# Fitting a nanobody to an RNase III domain-containing protein

The nanobody covers a patch of helices and a C-terminal tail on its target, an RNase III domain-containing protein from the fungal group leotiomyceta. All structures and effects here are computed predictions, plausible but never measured.

Target: MPSLYSPKDEALRFIQVLTGYAPNNPSLIWEALQVAGNGNTPGNKDGNKDLALVGDAILSLHVIIEGRQRHQCRERINKVESSLGANSSLARKGFKLGLESYIQGNQSQRGEISDRTMATTVEAIIGAIFVDSGCDYSVLPDVMARLGLGWPQ

Starting binder: QVQLQESGGGLVQPGGSLRLSCAASGFTFDDDLMYWVRQAPEKGLEWVSTIDDDDEYPYYKDSVKGRFTVSRDNAKNTLYLQMNSLKPEDAAQYYCARLDQKNVNKLYRGQGTQVTVSS

Predicted structure:
Amino acid sequence: MPSLYSPKDEALRFIQVLTGYAPNNPSLIWEALQVAGNGNTPGNKDGNKDLALVGDAILSLHVIIEGRQRHQCRERINKVESSLGANSSLARKGFKLGLESYIQGNQSQRGEISDRTMATTVEAIIGAIFVDSGCDYSVLPDVMARLGLGWPQ
Amino acid sequence: QVQLQESGGGLVQPGGSLRLSCAASGFTFDDDLMYWVRQAPEKGLEWVSTIDDDDEYPYYKDSVKGRFTVSRDNAKNTLYLQMNSLKPEDAAQYYCARLDQKNVNKLYRGQGTQVTVSS
Repeated sequence: MPSLYSPKDEALRFIQVLTGYAPNNPSLIWEALQVAGNGNTPGNKDGNKDLALVGDAILSLHVIIEGRQRHQCRERINKVESSLGANSSLARKGFKLGLESYIQGNQSQRGEISDRTMATTVEAIIGAIFVDSGCDYSVLPDVMARLGLGWPQ
Repeated sequence: QVQLQESGGGLVQPGGSLRLSCAASGFTFDDDLMYWVRQAPEKGLEWVSTIDDDDEYPYYKDSVKGRFTVSRDNAKNTLYLQMNSLKPEDAAQYYCARLDQKNVNKLYRGQGTQVTVSS
């Protein structure tokens, strides 16, 4: 017997606990968990990749703003931004956060989640939150810090 | 079995300092993200800091940045929270925690330690 919640509901609650963000449209968060080509969303063969583009831009903006606030030189800001945005770095965070269990992958891959897929999902979650908030940047610094993302303190 | 034990709380005046400790056992300290969270009376849990052993520095909630500092002693499997410039709104029961990836609403945390800031 399933618990009191569907797998989708369980995933959405996990993301809300993880990020501290209560979505206005939970379907955006669900979209962020969809690997391209997984067949779960008719008419959306790209899965979470559009949201990941948003999240990638927002993550970069966040790091640059924080670097500027810390009076860091441009070279240092560029190095931190490149390091944090690397697939290996984002994937490591995503795996530590336990996201693998909630990513809706392509079942033919035997459940393994690649670094690229995990990194894309982390970015997509950030992107989904930004879009859901009405493009309100002010919700993101605490979300990023809860996820262990952004300029290290 | 996972065990976390917080200590070091107490009563301080506004502007004062405290150092909290979190002794951990039953897991490899560097396997998961760790958190400091707090709970004021009749309020929910509030996130304070995220600690990733792979990063040089922890992440902090904006309202405590510059006042709170996390450090760790891996040989003792212990986290510390140095709290400076304490304000009345910092008064709470403080916990260190790790996320239970199998139970979506559960943090593994200790009994907590009380921080009281008297005006």

Numbering is sequential along each chain, not by antibody convention. Mutations are in the binder, and their contact partners are in the target. Each variant builds on the working design, the best so far, which changes only where stated.

## Variant 1

Q: Do leucine 33 to valine, threonine 50 to aspartate, tyrosine 57 to arginine and tyrosine 59 to phenylalanine reduce affinity? The originals touch target Lys96, Leu97 and the stretch from Ala145 to Gln153.

A: Yes, predicted affinity falls sharply, and no reliable pose emerges. Binder Thr50 and Tyr59 hydrogen-bond to the target backbone, so losing their hydroxyls may contribute.

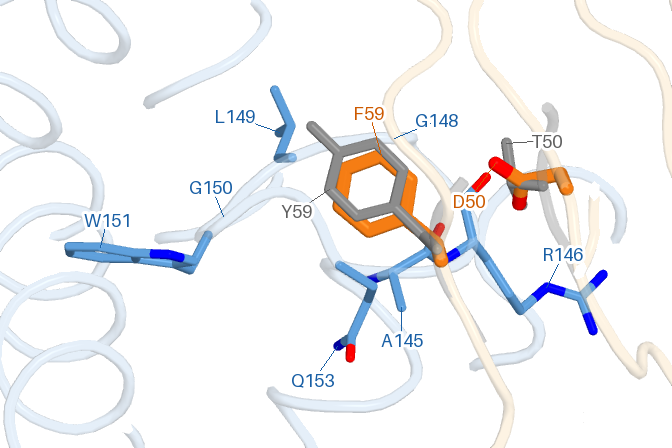
Tyrosine 59 to phenylalanine and threonine 50 to aspartate (old gray, new orange) overlay the earlier pose near target Ala145, Arg146 and Gly148 (blue). In every panel, a dashed line is a polar contact in that particular model; the text goes by what most predictions agree on, which may be fewer bonds.

## Variant 2

Q: Would you keep or drop tyrosine 57 to alanine, glutamine 101 to proline and valine 104 to alanine? The tyrosine rests on target Pro152 and Gln153, the glutamine grazes Lys96 and its neighbors, and the valine meets Arg13, Phe14 and Tyr102.

A: Keep them; predicted binding improves, making this the working design. Binder Ala57 retains the tail contacts, Ala104 still meets Phe14, and Leu99 shifts from Phe14 to Leu97. Proline may helpfully stiffen CDR3, though no mutation is isolated.

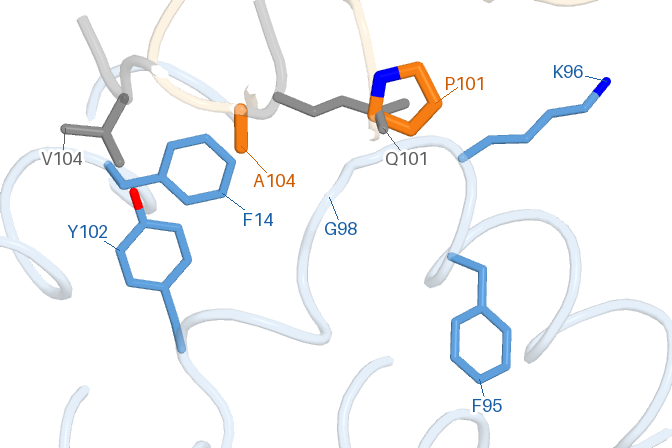
Valine 104 to alanine and glutamine 101 to proline near target Phe14 and Gly98, with the old binder overlaid on the new pose.

## Variant 3

Q: With aspartate 52 to glutamate, alanine 57 to aspartate, proline 58 to glycine and proline 101 to aspartate, does the binder hold on as well? Binder Asp52 pairs with target Lys93 and Lys96, positions 57 and 58 meet the tail, and 101 grazes Gly98.

A: No, it is predicted to hold far less well, with no dependable pose. Removing both prolines may loosen the loops.

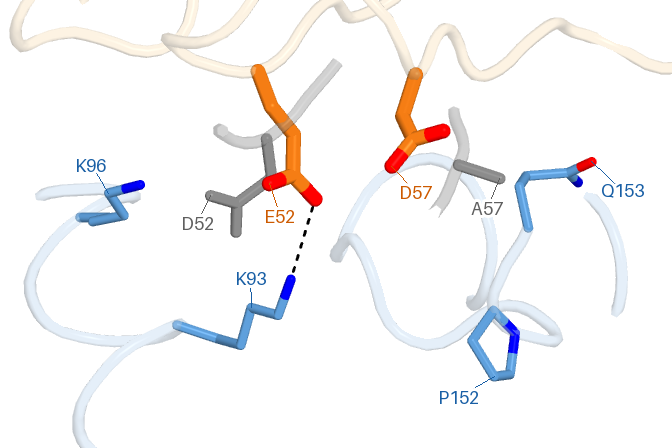
Aspartate 52 to glutamate and alanine 57 to aspartate near target Lys93, Lys96 and Pro152.

## Variant 4

Q: Is binding worse with alanine 57 to arginine, proline 58 to threonine, lysine 102 to aspartate and lysine 106 to proline? The alanine and proline contact the target's tail; neither lysine has a steady partner.

A: Yes, it is predicted to be worse. Binder Pro106 gains target Phe14 and Val17, but Leu33 leaves Lys96, and Tyr59 and Tyr60 lose hydrogen bonds to the tail. The contacts single out no cause.

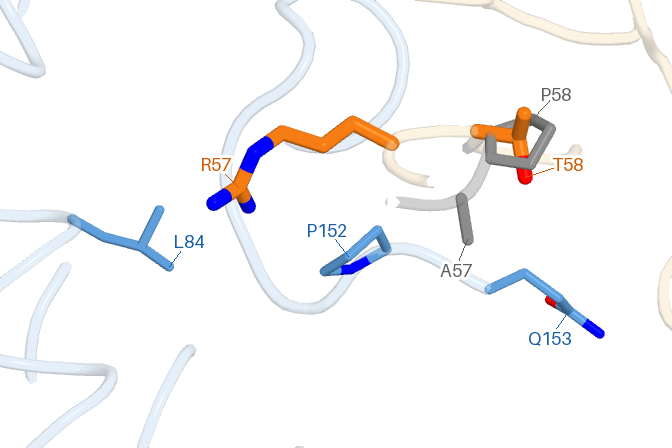
Alanine 57 to arginine and proline 58 to threonine near target Pro152 and Gln153.

## Variant 5

Q: Are aspartate 55 to tryptophan, alanine 57 to isoleucine, proline 58 to serine and proline 101 to aspartate predicted to strengthen binding? Binder Asp55 pairs with target Lys93, positions 57 and 58 meet the tail, and 101 brushes Gly98.

A: No, modelled binding is much weaker and placement uncertain. Trading a salt bridge for bulk may contribute.

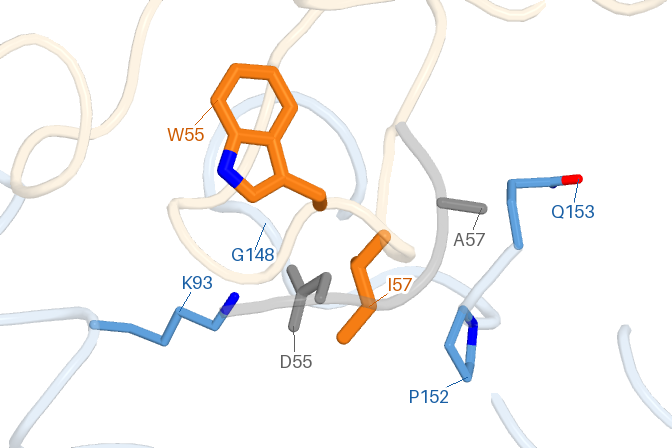
Alanine 57 to isoleucine and aspartate 55 to tryptophan near target Lys93 and Pro152.

## Variant 6

Q: Do leucine 33 to aspartate and alanine 104 to glutamate reduce affinity? The leucine lies against target Lys96 and Leu97, the alanine against Phe14.

A: Yes, computed affinity drops steeply, leaving no convincing pose. Both mutations bring charge to greasy surfaces, where shedding water is probably costly.

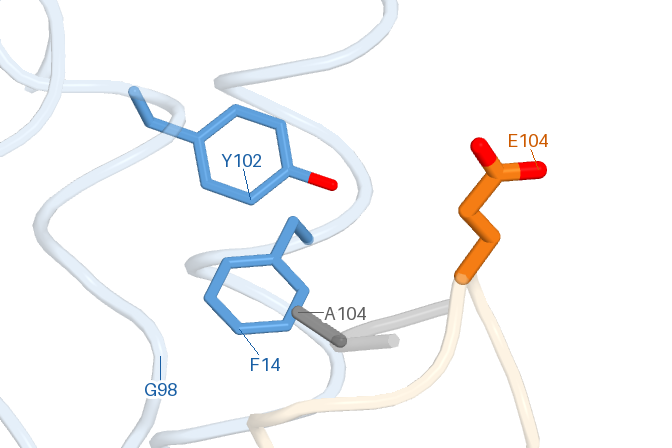
Alanine 104 to glutamate, overlaid on the earlier pose near target Phe14 and Tyr102.

## Variant 7

Q: Would you keep or drop glutamate 56 to tyrosine with alanine 104 to tryptophan? The glutamate has no lasting contact; the alanine touches target Phe14.

A: Drop them; predicted binding suffers badly, and the pose is unresolved. Tryptophan may be too large for the space beside Phe14.

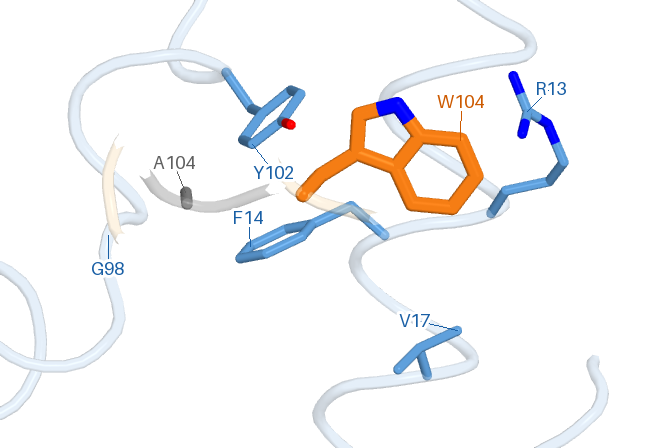
Alanine 104 to tryptophan, overlaid on the earlier pose near target Arg13 and Phe14.

## Variant 8

Q: With leucine 33 to aspartate, alanine 57 to glycine and proline 58 to threonine, does the binder hold on as well? The leucine contacts target Lys96 and Leu97, the others the tail.

A: No, its modelled hold is far poorer, with no trustworthy pose. Both variants carrying binder Asp33 fare badly, suggesting that this position needs a nonpolar side chain.

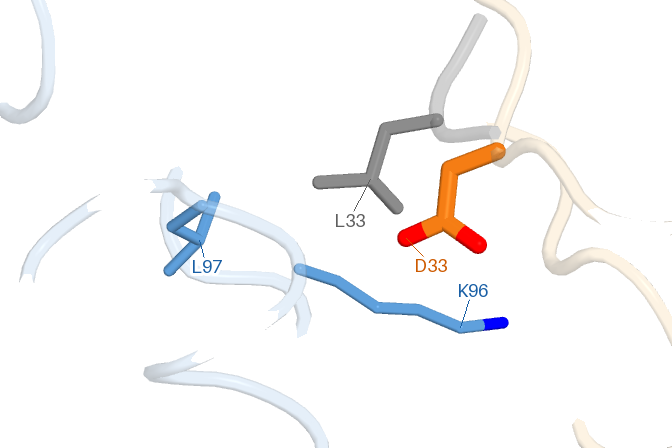
Leucine 33 to aspartate near target Lys96 and Leu97.

## Variant 9

Q: Is binding worse with proline 58 to threonine and aspartate 100 to serine? The proline shares a backbone hydrogen bond with target Gln153; the aspartate has no steady partner.

A: No, it is predicted to be better, and this becomes the working design. Binder Thr58 only grazes Gln153 and Ser100 remains unengaged, but Tyr35 gains a hydrogen bond to target Arg146's backbone and Leu99 reaches Leu18. Other hydrogen bonds disappear, so the benefit may reflect an overall reseating.

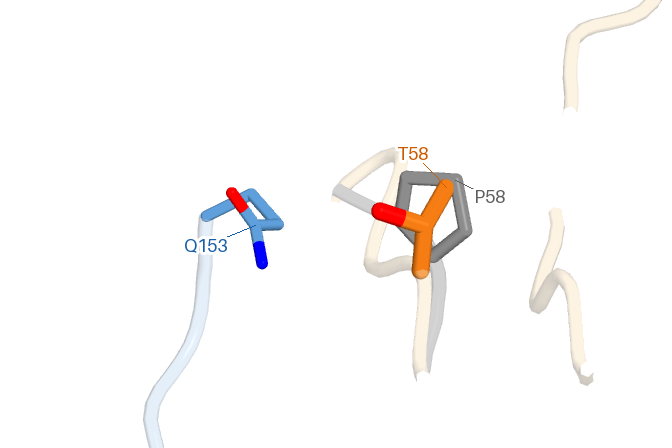
Proline 58 to threonine near target Gln153.

## Variant 10

Q: Are aspartate 30 to serine, aspartate 32 to alanine, aspartate 53 to serine and lysine 106 to proline predicted to strengthen binding? Of these aspartates, only the last brushes the target, at Lys96. The lysine now pairs with Glu10, hydrogen-bonds to Tyr102 and lies across Phe14 and Val17.

A: Yes, modelled binding is stronger, giving a new working design. Binder Ser53 hydrogen-bonds to target Lys96, Pro106 covers Phe14 and Val17, and binder Lys102 engages target Ser101 and Tyr102. Nonpolar packing at 106 may matter more than the lost salt bridge.

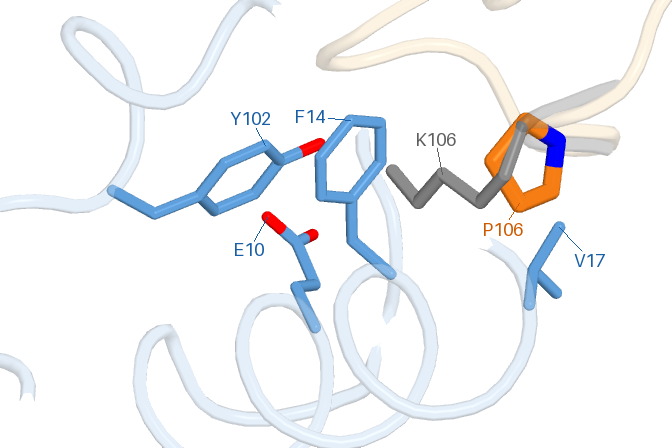
Lysine 106 to proline near target Glu10, Phe14, Val17 and Tyr102.

## Variant 11

Q: Do serine 53 to methionine, alanine 57 to arginine and leucine 99 to isoleucine reduce affinity? The serine bonds to target Lys96, the alanine grazes Pro152, and the leucine contacts Phe14, Leu18 and Leu97.

A: Yes, predicted affinity falls. Binder Met53 touches Lys96 without a hydrogen bond, Asp52 loses its salt bridge there, and Ile99 misses Leu97. Binder Arg57 also approaches target Lys93, so charge repulsion may add to these losses.

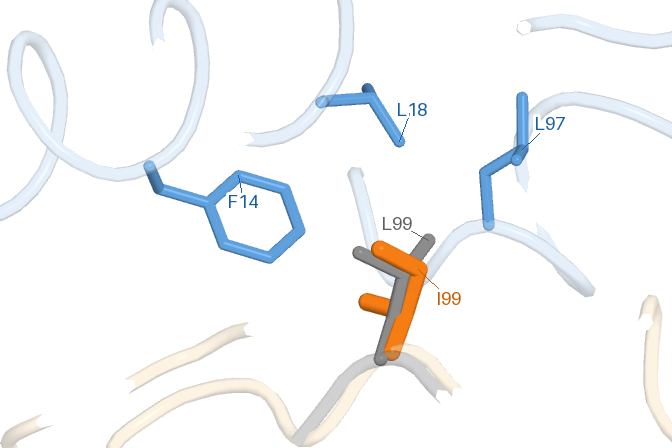
Leucine 99 to isoleucine near target Phe14, Leu18 and Leu97.

## Variant 12

Q: Would you keep or drop tyrosine 35 to serine, serine 53 to aspartate and alanine 57 to leucine? The originals respectively bond to target Arg146's backbone, bond to Lys96 and brush Pro152.

A: Drop them; computed binding suffers greatly, with no settled pose. Serine is probably too short to replace the tyrosine's hydrogen bond.

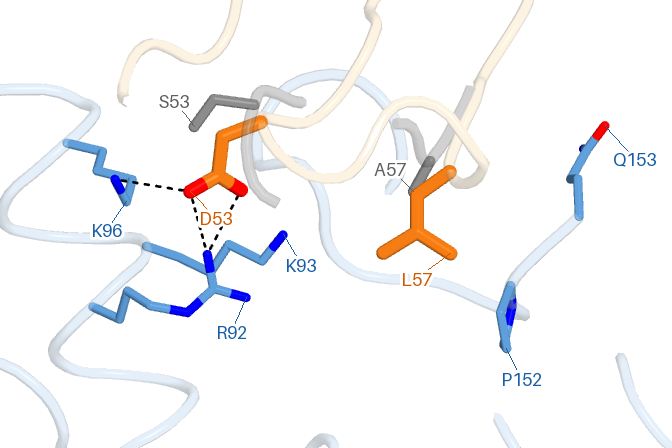
Serine 53 to aspartate and alanine 57 to leucine near target Lys96 and Pro152.

## Variant 13

Q: With tyrosine 35 to leucine and tyrosine 59 to leucine, does the binder hold on as well? The tyrosines hydrogen-bond to the backbone of target Arg146 and Gly148 respectively, and the latter also lies against Ala145 and Leu149.

A: No, its predicted hold is far weaker, and it cannot be placed reliably. Leucine offers neither hydroxyl nor flat ring, features that likely suit this exposed backbone.

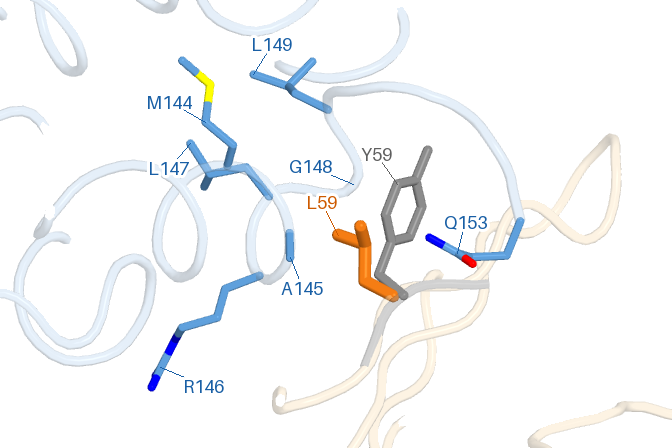
Tyrosine 59 to leucine, overlaid on the earlier pose near target Ala145, Gly148 and Leu149.

## Variant 14

Q: Is binding worse with alanine 57 to tyrosine, proline 101 to glycine, lysine 102 to glutamate and alanine 104 to glutamate? The alanines graze target Pro152 and Arg13, the proline sits against Phe14, Gly98 and Tyr102, and the lysine meets Ser101 and Tyr102.

A: Yes, it is predicted to be far worse. Binder Tyr57 meets Pro152 and both glutamates make backbone hydrogen bonds, but packing at 101 and 102 largely vanishes. A floppier, less snug CDR3 is a plausible cause.

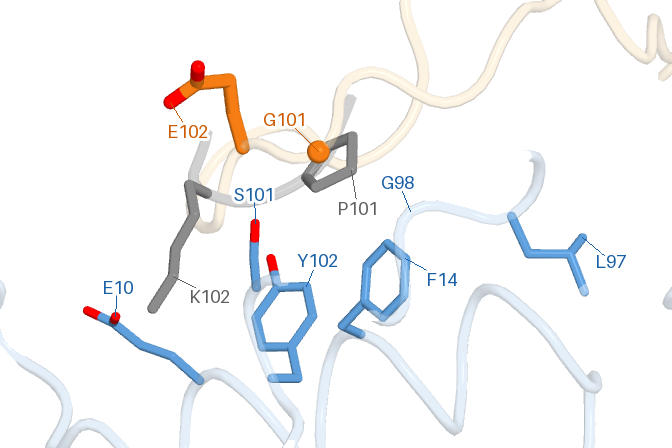
Proline 101 to glycine and lysine 102 to glutamate near target Phe14, Ser101 and Tyr102.

## Variant 15

Q: Are serine 53 to aspartate, glutamate 56 to glycine, alanine 57 to arginine and proline 101 to serine predicted to strengthen binding? The serine bonds to target Lys96, the glutamate is unengaged, the alanine brushes Pro152, and the proline contacts Phe14, Gly98 and Tyr102.

A: No, modelled binding is much weaker, despite binder Asp53 pairing with Lys96. Binder Ser101 retains only target Tyr102, and binder Lys102 loses its backbone hydrogen bond, again suggesting that proline organizes this loop.

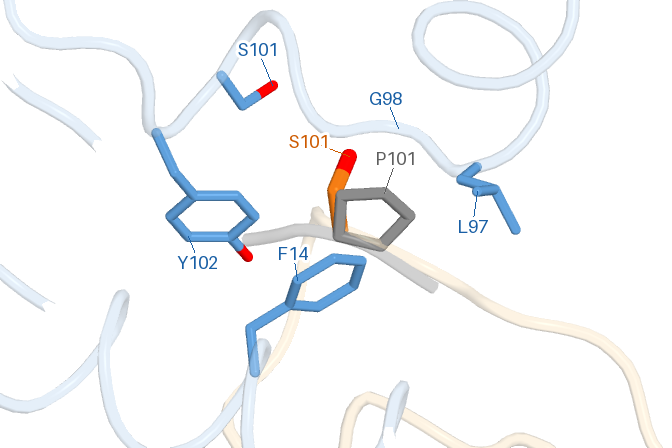
Proline 101 to serine near target Phe14, Gly98 and Tyr102.

## Variant 16

Q: Do tyrosine 35 to methionine, aspartate 54 to histidine, proline 101 to isoleucine and lysine 102 to histidine reduce affinity? The tyrosine bonds to target Arg146, the aspartate bridges Arg92 and Lys96, and the others gather around Tyr102.

A: Yes, predicted affinity drops heavily, without a credible pose. Losing the hydroxyl, the acid and the proline ring probably disturbs several anchors together.

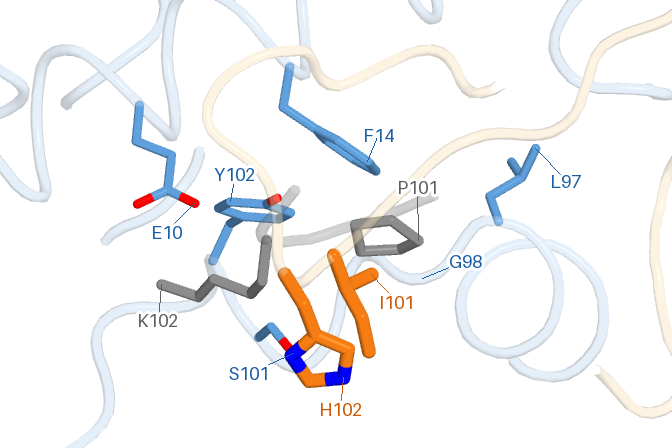
Proline 101 to isoleucine and lysine 102 to histidine near target Phe14, Ser101 and Tyr102.

## Variant 17

Q: Would you keep or drop serine 53 to arginine, alanine 57 to tryptophan, tyrosine 59 to leucine and proline 106 to valine? The originals respectively contact target Lys96, Pro152, the Gly148 region, and Phe14 with Val17.

A: Drop them; expected binding suffers severely, and no firm pose appears. Arginine may repel Lys96, while leucine cannot replace the tyrosine's hydrogen bond.

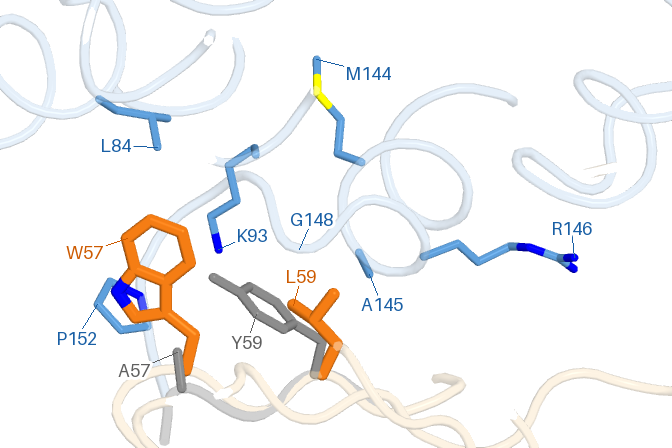
Tyrosine 59 to leucine and alanine 57 to tryptophan, overlaid on the earlier pose near target Gly148 and Pro152.

## What this target wants

The best design is variant 10, which also carries the mutations of variants 2 and 9. It is predicted to bind far better than the starting binder, with a confidently modelled interface.

Final binder: QVQLQESGGGLVQPGGSLRLSCAASGFTFSDALMYWVRQAPEKGLEWVSTIDSDDEATYYKDSVKGRFTVSRDNAKNTLYLQMNSLKPEDAAQYYCARLSPKNANPLYRGQGTQVTVSS

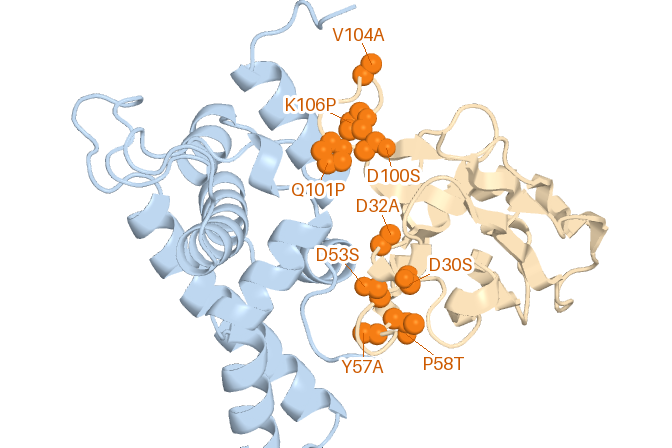
The final complex, with the target pale blue, the binder pale orange and side chains that differ from the start as orange spheres.

Because mutations always come in groups, individual preferences are inferences. The predictions favor acidic binder Asp52 and Asp54, with polar Ser53, facing target Arg92, Lys93 and Lys96. They favor hydroxyl-bearing binder Tyr35, Thr50 and Tyr59 along the target backbone from Ala145 to Gly148, with binder Trp47 packed alongside. Nonpolar binder Leu33, Leu99, Pro101 and Pro106 cover the patch formed by target Phe14, Val17, Leu18, Leu97 and Tyr102, and small alanines suit binder positions 57 and 104.

The predictions argue against acids at binder positions 33 and 104, bulk at 57 and 104, arginine facing the target's lysines, and replacing binder Pro101, Tyr35 or Tyr59.